Substitutions in a nanobody against a Thermogemmatispora FHA domain-containing protein

The target is an FHA domain-containing protein from Thermogemmatispora sp.

Target sequence: MHEQSTLIEAPAITEKAPSRQVPAQLVHLTTGEIFPLSRPEMIIGRRDPIRNLYPDISLADKMVGRRHACIRNRQGTFTIEDLHSRNRTRLNGNFLPPGQERSLKHGDILRFGNIEMRFELINGHQPSAQKKE

Starting nanobody, numbered sequentially along the chain: QVQLVESGGGLVQAGGSLRLSCAASESISSDYRIGWFRQAPGPEREFVATIIIANGKTYYRNSVKGRFTISRDNAKNTVYLQMNNMKPEDTAVYYCAAVSILGSTGPGNMDYWGQGTQVTVSS

Modelled complex:
Amino acid sequence: MHEQSTLIEAPAITEKAPSRQVPAQLVHLTTGEIFPLSRPEMIIGRRDPIRNLYPDISLADKMVGRRHACIRNRQGTFTIEDLHSRNRTRLNGNFLPPGQERSLKHGDILRFGNIEMRFELINGHQPSAQKKE
Amino acid sequence: QVQLVESGGGLVQAGGSLRLSCAASESISSDYRIGWFRQAPGPEREFVATIIIANGKTYYRNSVKGRFTISRDNAKNTVYLQMNNMKPEDTAVYYCAAVSILGSTGPGNMDYWGQGTQVTVSS
Repeated sequence: MHEQSTLIEAPAITEKAPSRQVPAQLVHLTTGEIFPLSRPEMIIGRRDPIRNLYPDISLADKMVGRRHACIRNRQGTFTIEDLHSRNRTRLNGNFLPPGQERSLKHGDILRFGNIEMRFELINGHQPSAQKKE
Repeated sequence: QVQLVESGGGLVQAGGSLRLSCAASESISSDYRIGWFRQAPGPEREFVATIIIANGKTYYRNSVKGRFTISRDNAKNTVYLQMNNMKPEDTAVYYCAAVSILGSTGPGNMDYWGQGTQVTVSS
């Protein structure tokens, strides 16, 4: 970013002002789809258009509840909570107690029903992009 | 405004290789992902691969890992998809697409799409 004194133009930006990096994301381990964790609270679940339910991260799987889990960003520390889902949430193979937050670390594997996703921090703490693909 | 133009599609024998290019008409912000989707006959475009322009980090659909490689040349505003050991199931129209890093890589979230290029893998 340059000196303020010369660049005072209105940011008539139909495009978003860029500048902001997403601090973390989920990566769907089968499809490769990426879900940025761009808001302080992100609901993970199965979309249900009939009930007008649209979670922040929609997973297309019958074993995923409509409001299955929540990831929160607490000033750069991310947590996961199972929202009393029928098929529960696993963190690195272990079932989470429903309604209890657990901290997430880069590389953690989350399982929502039959869907596995990897939690990743983006800001330069990544050792490498992809190992084997 | 921004236009993405794919090239490099065509016919290839199973086991062969093909390289797709996606040229952007102007520089795309570094906080974007550029990548590839494909659509075989049927309703769904499926994610194939993406690269974050700022840091070069790459992500792949599991079924193409080890066979496909996405790369970038930021000076040329171009992203490449090298497709090796191709299989008949890779037959599809391949689309270049771009989205802000704030968006998911689902097909409904893309900010820009290319026109598509046909890739056909004969057995």

All structures and binding outcomes here are computed predictions, and none comes from an experiment.

The first mutant is Gly103→Lys, in the nanobody's CDR3, where the glycine only grazes target Pro36. Predicted affinity rises, and this becomes the incumbent, the design that mutants are built on and compared with. The binder shifts on the target, and the lysine brushes target Ile34 and Pro36. Such light contacts explain little, though replacing a flexible glycine may help settle the loop.

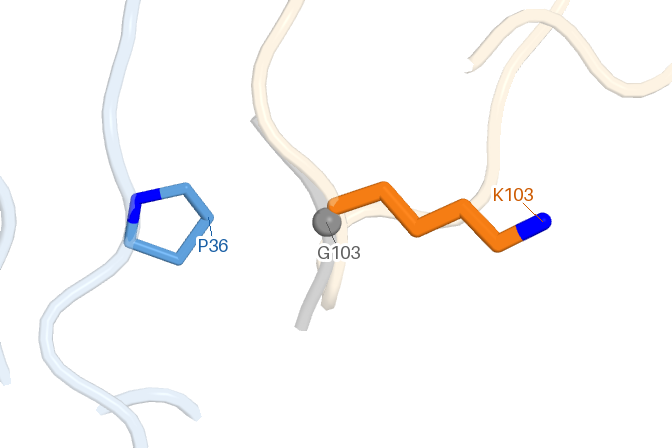
Gly103→Lys beside target Pro36, with the old side chain in gray, the new one in orange and target residues in blue. The close-ups each come from a single predicted structure, whose polar contacts are dashed; the text follows the consensus of the predictions, so the two can differ.

Next comes Lys103→Arg + Thr105→Ala, both in CDR3. Lys103 has just those light contacts, while Thr105 rests against target Ile34 and hydrogen-bonds to its backbone through both main chain and side chain. The predicted effect is strongly negative, and no reliable pose emerges. Alanine lacks the hydroxyl that helps fasten the loop to this target strand, making it the likelier culprit, but the arginine cannot be cleared.

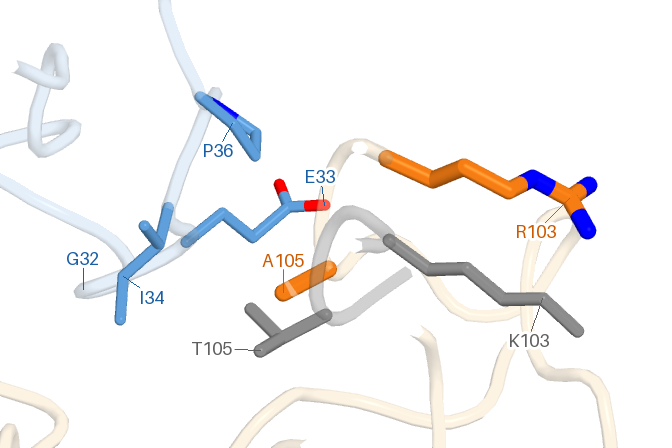
Thr105→Ala + Lys103→Arg with target Gly32, Glu33, Ile34 and Pro36.

Ile101→Asp + Gly106→Arg also alters CDR3. Ile101 leans on target Val22, and the Gly106 backbone hydrogen-bonds to target Glu33. This mutant is predicted to bind better, so both substitutions carry forward. In a shifted pose, Asp101 forms a salt bridge with target Arg20. Arg106 forms one with target Glu33, lies against Phe35 and hydrogen-bonds to the backbone of Ser58. Arginine's long stem and polar tip plausibly suit that mixed surface, although the credit belongs to the pair.

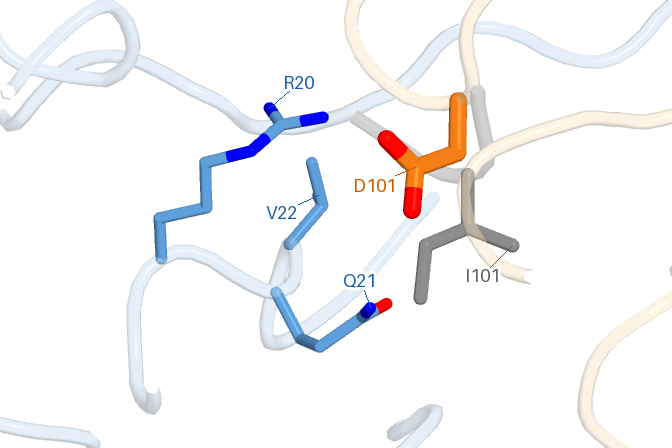
Ile101→Asp near target Arg20, Gln21 and Val22.

The following mutant is Tyr59→Phe + Lys103→Ser + Thr105→Ser. Tyr59, in CDR2, hydrogen-bonds to target Gln25 and Glu120 and sits against Val27, Ile34 and Glu120. Lys103 skims target Pro36, and Thr105 holds target Ile34 as before. Predicted affinity falls sharply, leaving no trustworthy model of the complex. Phenylalanine cannot make the tyrosine's side-chain hydrogen bonds, and serine at 105 keeps the hydroxyl but gives up a methyl group. Either loss could matter, as could the change at 103.

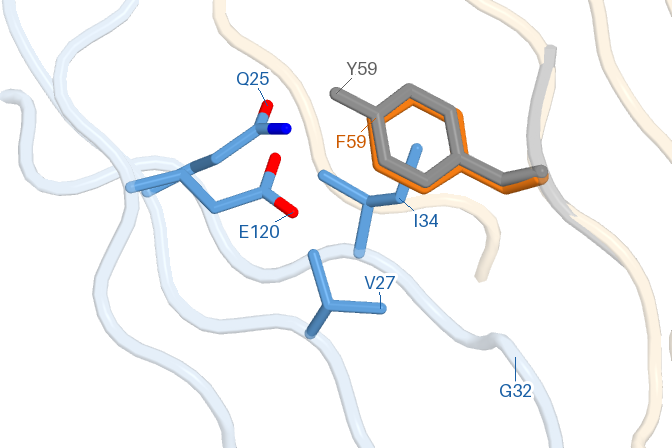
Tyr59→Phe, overlaid on the earlier design's pose, with target Gln25, Val27, Gly32, Ile34 and Glu120.

Ser30→Asp + Ile52→Leu + Ala54→Ser changes one CDR1 residue and two in CDR2, none in steady contact with the target. The result is superior by the score and takes over as the incumbent. The pose moves, with Asp30 just reaching target Pro18, Leu52 just reaching target Ile122, and Ser54 still making no lasting contact. Binder Arg106 even loses its salt bridge to target Glu33. The contacts do not account for this gain.

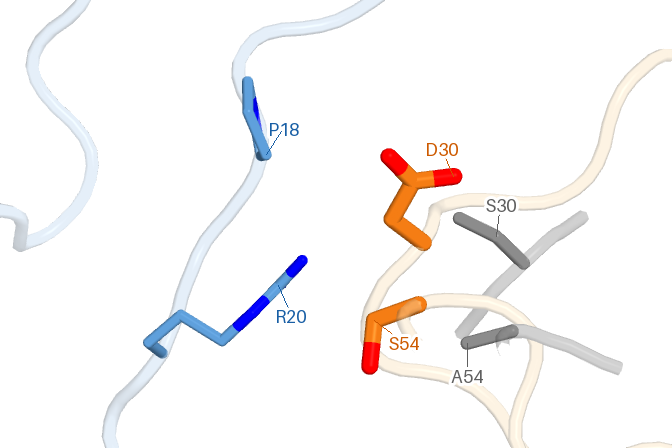
Ser30→Asp + Ala54→Ser with target Pro18 and Arg20.

Asp101→Pro + Gly108→Arg returns to CDR3. In the incumbent's pose, Asp101 no longer pairs with target Arg20 and only brushes Val22 and Pro36, while Gly108 has no steady partner. Predicted affinity is essentially unchanged, and the incumbent stays. Pro101 makes the same faint contacts in a shifted pose, Arg108 finds nothing to hold, and binder Arg106 regains its bridge to target Glu33. Position 101 apparently can do without its charge.

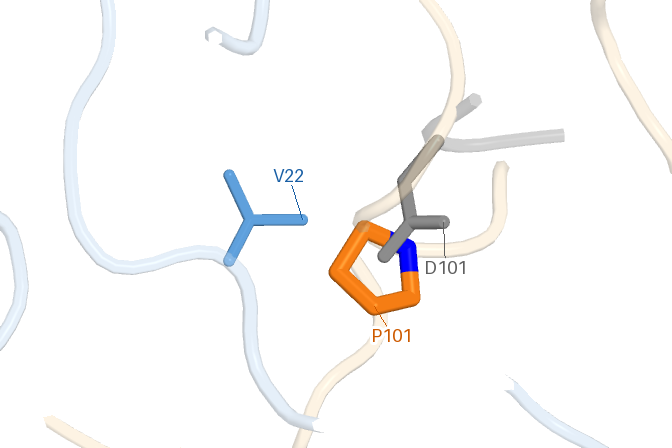
Asp101→Pro next to target Val22.

Gly108→Arg is then tried alone, again replacing a glycine that stays clear of the target. The predicted effect is neutral, so it is not kept. Arg108 comes near the like charge of target Arg47, while the bridge from binder Arg106 to target Glu33 reappears. Repulsion and attraction may cancel, or both may count for little at an exposed edge.

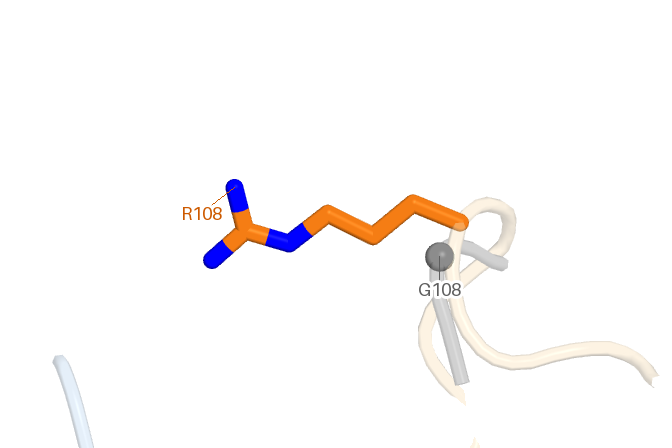
Gly108→Arg, with no target residue near enough to draw.

Lys57→Ala + Ser100→Asp + Asp111→Ala replaces a CDR2 residue and two in CDR3, none of which consistently touches the target. This one is predicted to bind worse. Asp100 gains a salt bridge to target Arg20, and neither alanine makes steady contact. However, the pose shifts: binder Arg106 approaches target Arg47, framework Phe47 loses its packing against target Glu33, and binder Tyr59 loses its packing against target Glu120. The new charge pair seems not to repay the disturbance elsewhere.

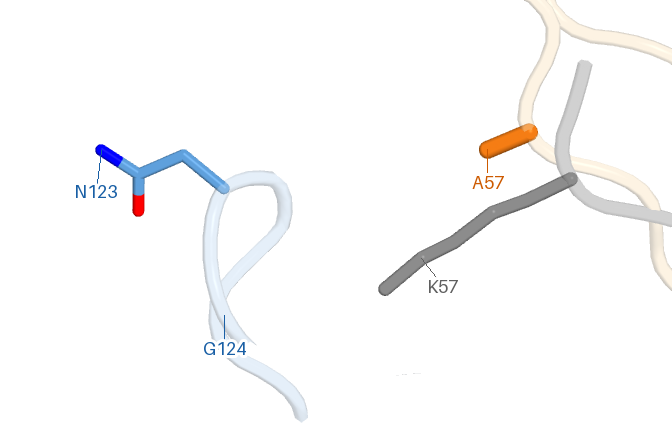
Lys57→Ala near target Asn123 and Gly124.

In Ser54→Glu + Leu102→Pro, the CDR2 serine has no regular contact, whereas the CDR3 leucine nestles against target Val22. Predicted affinity decreases steeply, and the binder cannot be placed with confidence. Proline shortens a hydrophobic side chain and constrains the backbone, which could distort the loop leading to Thr105. The added negative charge at 54 may contribute too.

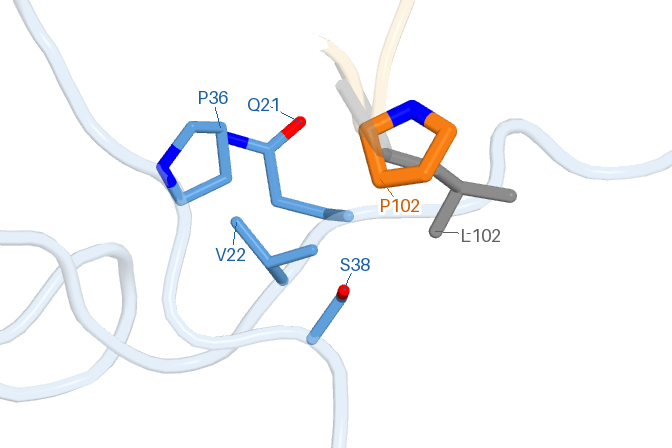
Leu102→Pro with target Gln21, Val22, Pro36 and Ser38.

Arg33→Asn is a single substitution in CDR1, where the arginine hydrogen-bonds to target Gln25 and lies along Ile34. The mutant is far inferior by the score, with no dependable pose. Here the loss traces to one position. Asparagine can hydrogen-bond, but it is uncharged and probably too short to cover Ile34 while reaching Gln25.

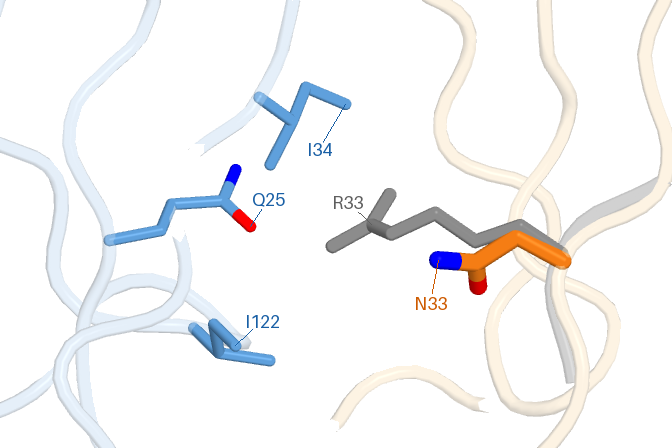
Arg33→Asn, overlaid on the earlier design's pose, with target Gln25, Ile34 and Ile122.

Arg33→Met + Asp101→Tyr replaces that same arginine, with its hold on target Gln25 and Ile34, and the aspartate that grazes target Val22 and Pro36. The predicted effect is heavily negative. Met33 still covers target Ile34 but makes no hydrogen bond to Gln25. Tyr101 settles against target Arg20 and Val22, and binder Phe47 loses contact with target Glu33. Hydrophobic length at 33 appears insufficient without arginine's charged, hydrogen-bonding tip, although the bulky tyrosine may share the blame.

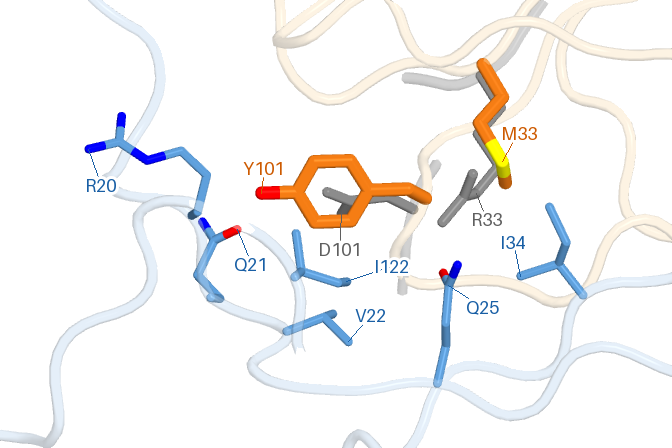
Asp101→Tyr + Arg33→Met with target Arg20, Gln21, Val22, Gln25, Ile34 and Ile122.

Asn55→Gln + Lys57→Ser lies within CDR2, where Asn55 lightly meets target Ile122 and Lys57 has no stable contact. Predicted affinity holds about level, and neither substitution is adopted. The longer Gln55 rests against target Ile122 and Asn123, while Ser57 remains free. Extra contact on this rim seems to be worth little. The result also suggests that losing Lys57 is not the main problem in the earlier mutant containing Lys57→Ala.

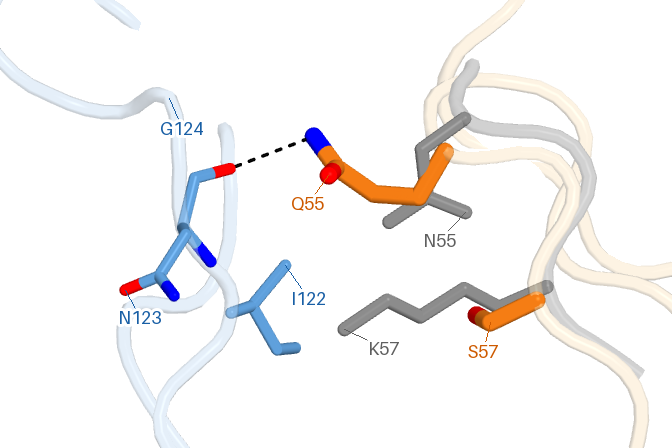
Asn55→Gln + Lys57→Ser beside target Ile122, Asn123 and Gly124.

Arg33→Ser puts a small polar residue in place of the CDR1 arginine that spans target Gln25 and Ile34. It is predicted to bind much worse and yields no credible pose. As with asparagine, polarity without arginine's reach and charge does not appear to be enough.

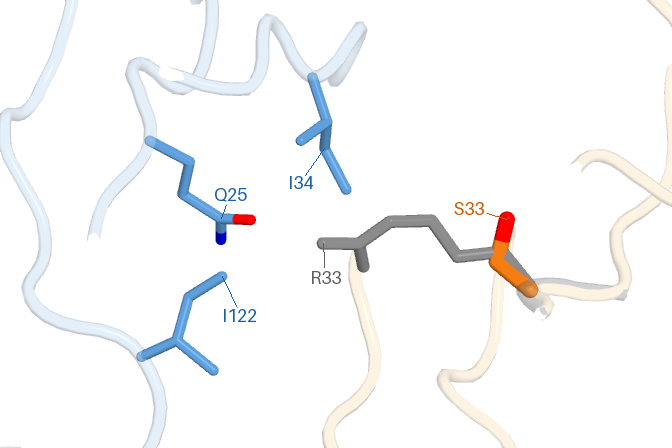
Arg33→Ser, overlaid on the earlier design's pose, with target Gln25, Ile34 and Ile122.

Next is Ser27→Val + Tyr59→His. Ser27, in CDR1, skims target Glu15, and Tyr59 bonds to target Gln25 and Glu120 from its seat by Val27 and Ile34. By the score the mutant is on a par with the incumbent, which is retained. The new valine makes no steady contact, but His59 reproduces the tyrosine's hydrogen bonds and packing, and binder Arg106 again bridges to target Glu33. Taken with the phenylalanine mutant, this suggests that position 59 needs a ring that can also hydrogen-bond.

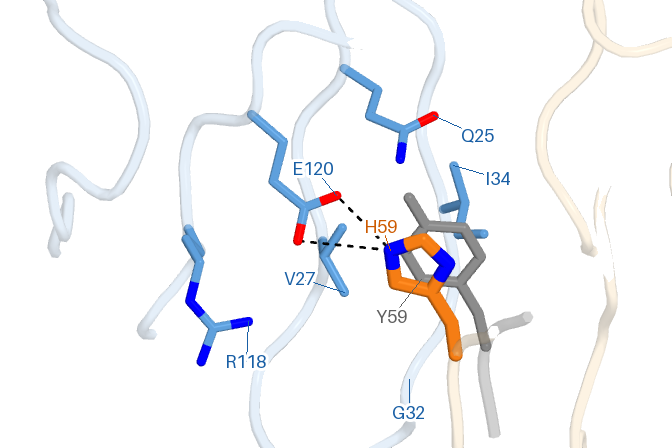
Tyr59→His among target Gln25, Val27, Gly32, Ile34, Arg118 and Glu120.

Asp101→Val changes only the CDR3 aspartate that brushes target Val22 and Pro36. There is no appreciable predicted effect, and the aspartate stays. Valine sits more firmly against target Val22, yet trading a charge for this small hydrophobic contact earns nothing, probably because the site is peripheral.

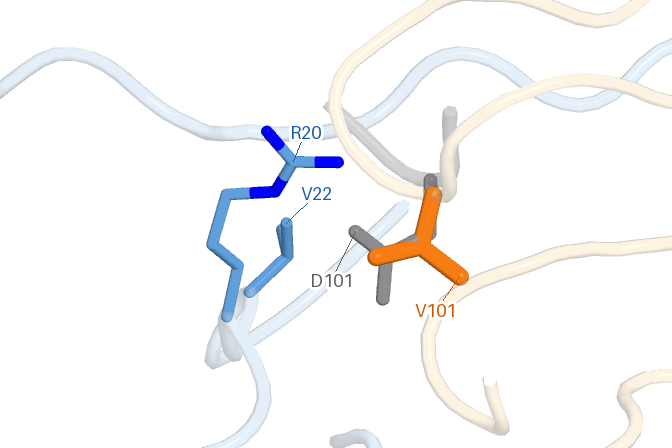
Asp101→Val near target Arg20 and Val22.

Asp30→Lys + Asp101→Ile reverses a CDR1 charge in faint contact with target Pro18 and restores the starting residue at 101, near target Val22 and Pro36. Predicted affinity hardly moves, so the incumbent remains. The pose shifts, Lys30 has no lasting contact, and Ile101 leans on target Val22 again. Neither aspartate looks essential, which hints that their partner substitutions supply the earlier gains, though those are not tested alone.

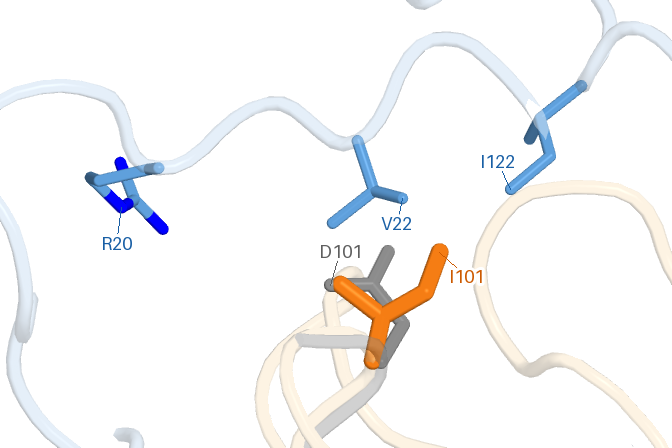
Asp101→Ile, with the old binder overlaid on the new pose, near target Arg20, Val22 and Ile122.

Arg33→Val + Ser54→Glu exchanges the CDR1 arginine on target Gln25 and Ile34, along with the CDR2 serine that has no steady partner. Predicted affinity falls a long way. Val33 loses both of the arginine's contacts. In the altered pose, Glu54 touches and hydrogen-bonds to target Gln21, and binder Phe47 meets target Thr31. Losing Arg33 is the most likely cause, given the single substitutions there, but both mutants carrying Glu54 fare badly, so it stays under suspicion.

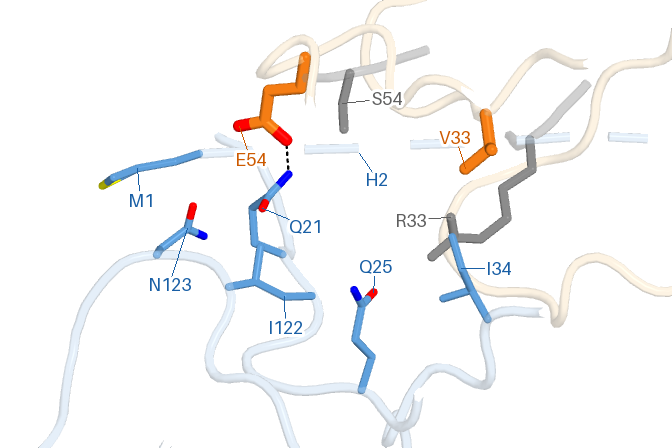
Ser54→Glu + Arg33→Val with target residues including Gln21, Gln25, Ile34 and Ile122.

The best design overall is therefore the standing incumbent, Ser30→Asp + Ile52→Leu + Ala54→Ser + Ile101→Asp + Gly103→Lys + Gly106→Arg. It is predicted to bind far better than the starting nanobody, with a confidently modelled interface.

Final sequence: QVQLVESGGGLVQAGGSLRLSCAASESISDDYRIGWFRQAPGPEREFVATILISNGKTYYRNSVKGRFTISRDNAKNTVYLQMNNMKPEDTAVYYCAAVSDLKSTRPGNMDYWGQGTQVTVSS

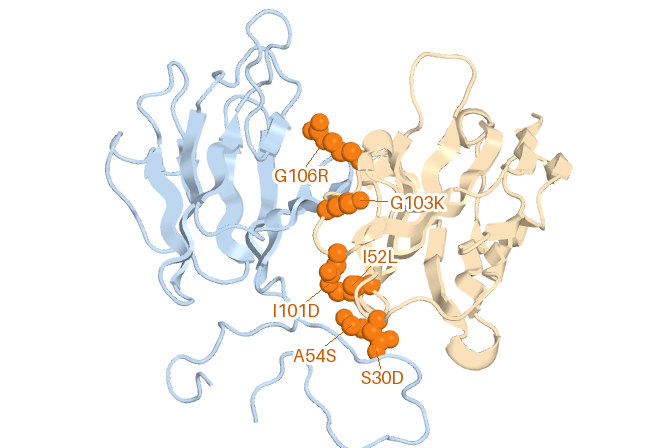
The final complex, with the target in pale blue, the binder in pale orange and side chains that differ from the start as orange spheres.

The predictions favor a binder that covers the target's strand surface around Ile34 while hydrogen-bonding to Gln25 and Glu120. The clearest requirement is binder Arg33, whose long stem and charged tip serve target Ile34 and Gln25 together. Binder position 59 appears to need a polar ring, either tyrosine or histidine. In CDR3, the favored arrangement has Thr105 bonded to the backbone of target Ile34, hydrophobic Leu102 on Val22, small Ser104 against Phe35, and long Arg106 reaching Phe35 and the Ser58 backbone, although the evidence for individual residues here is less direct. Framework Phe47, Arg61 and Asn62 complete the interface along target Thr30 to Glu33 and are never varied.

The predictions argue against replacing Arg33 and, more tentatively, against removing the polar group at 59, shrinking Thr105, or placing proline at 102 or glutamate at 54. Binder positions 27, 30, 55, 57, 101 and 108 look more forgiving. Salt bridges to target Arg20 or Glu33 do not reliably raise predicted affinity, so they are not worth gaining at the expense of the central hydrogen bonds and packing.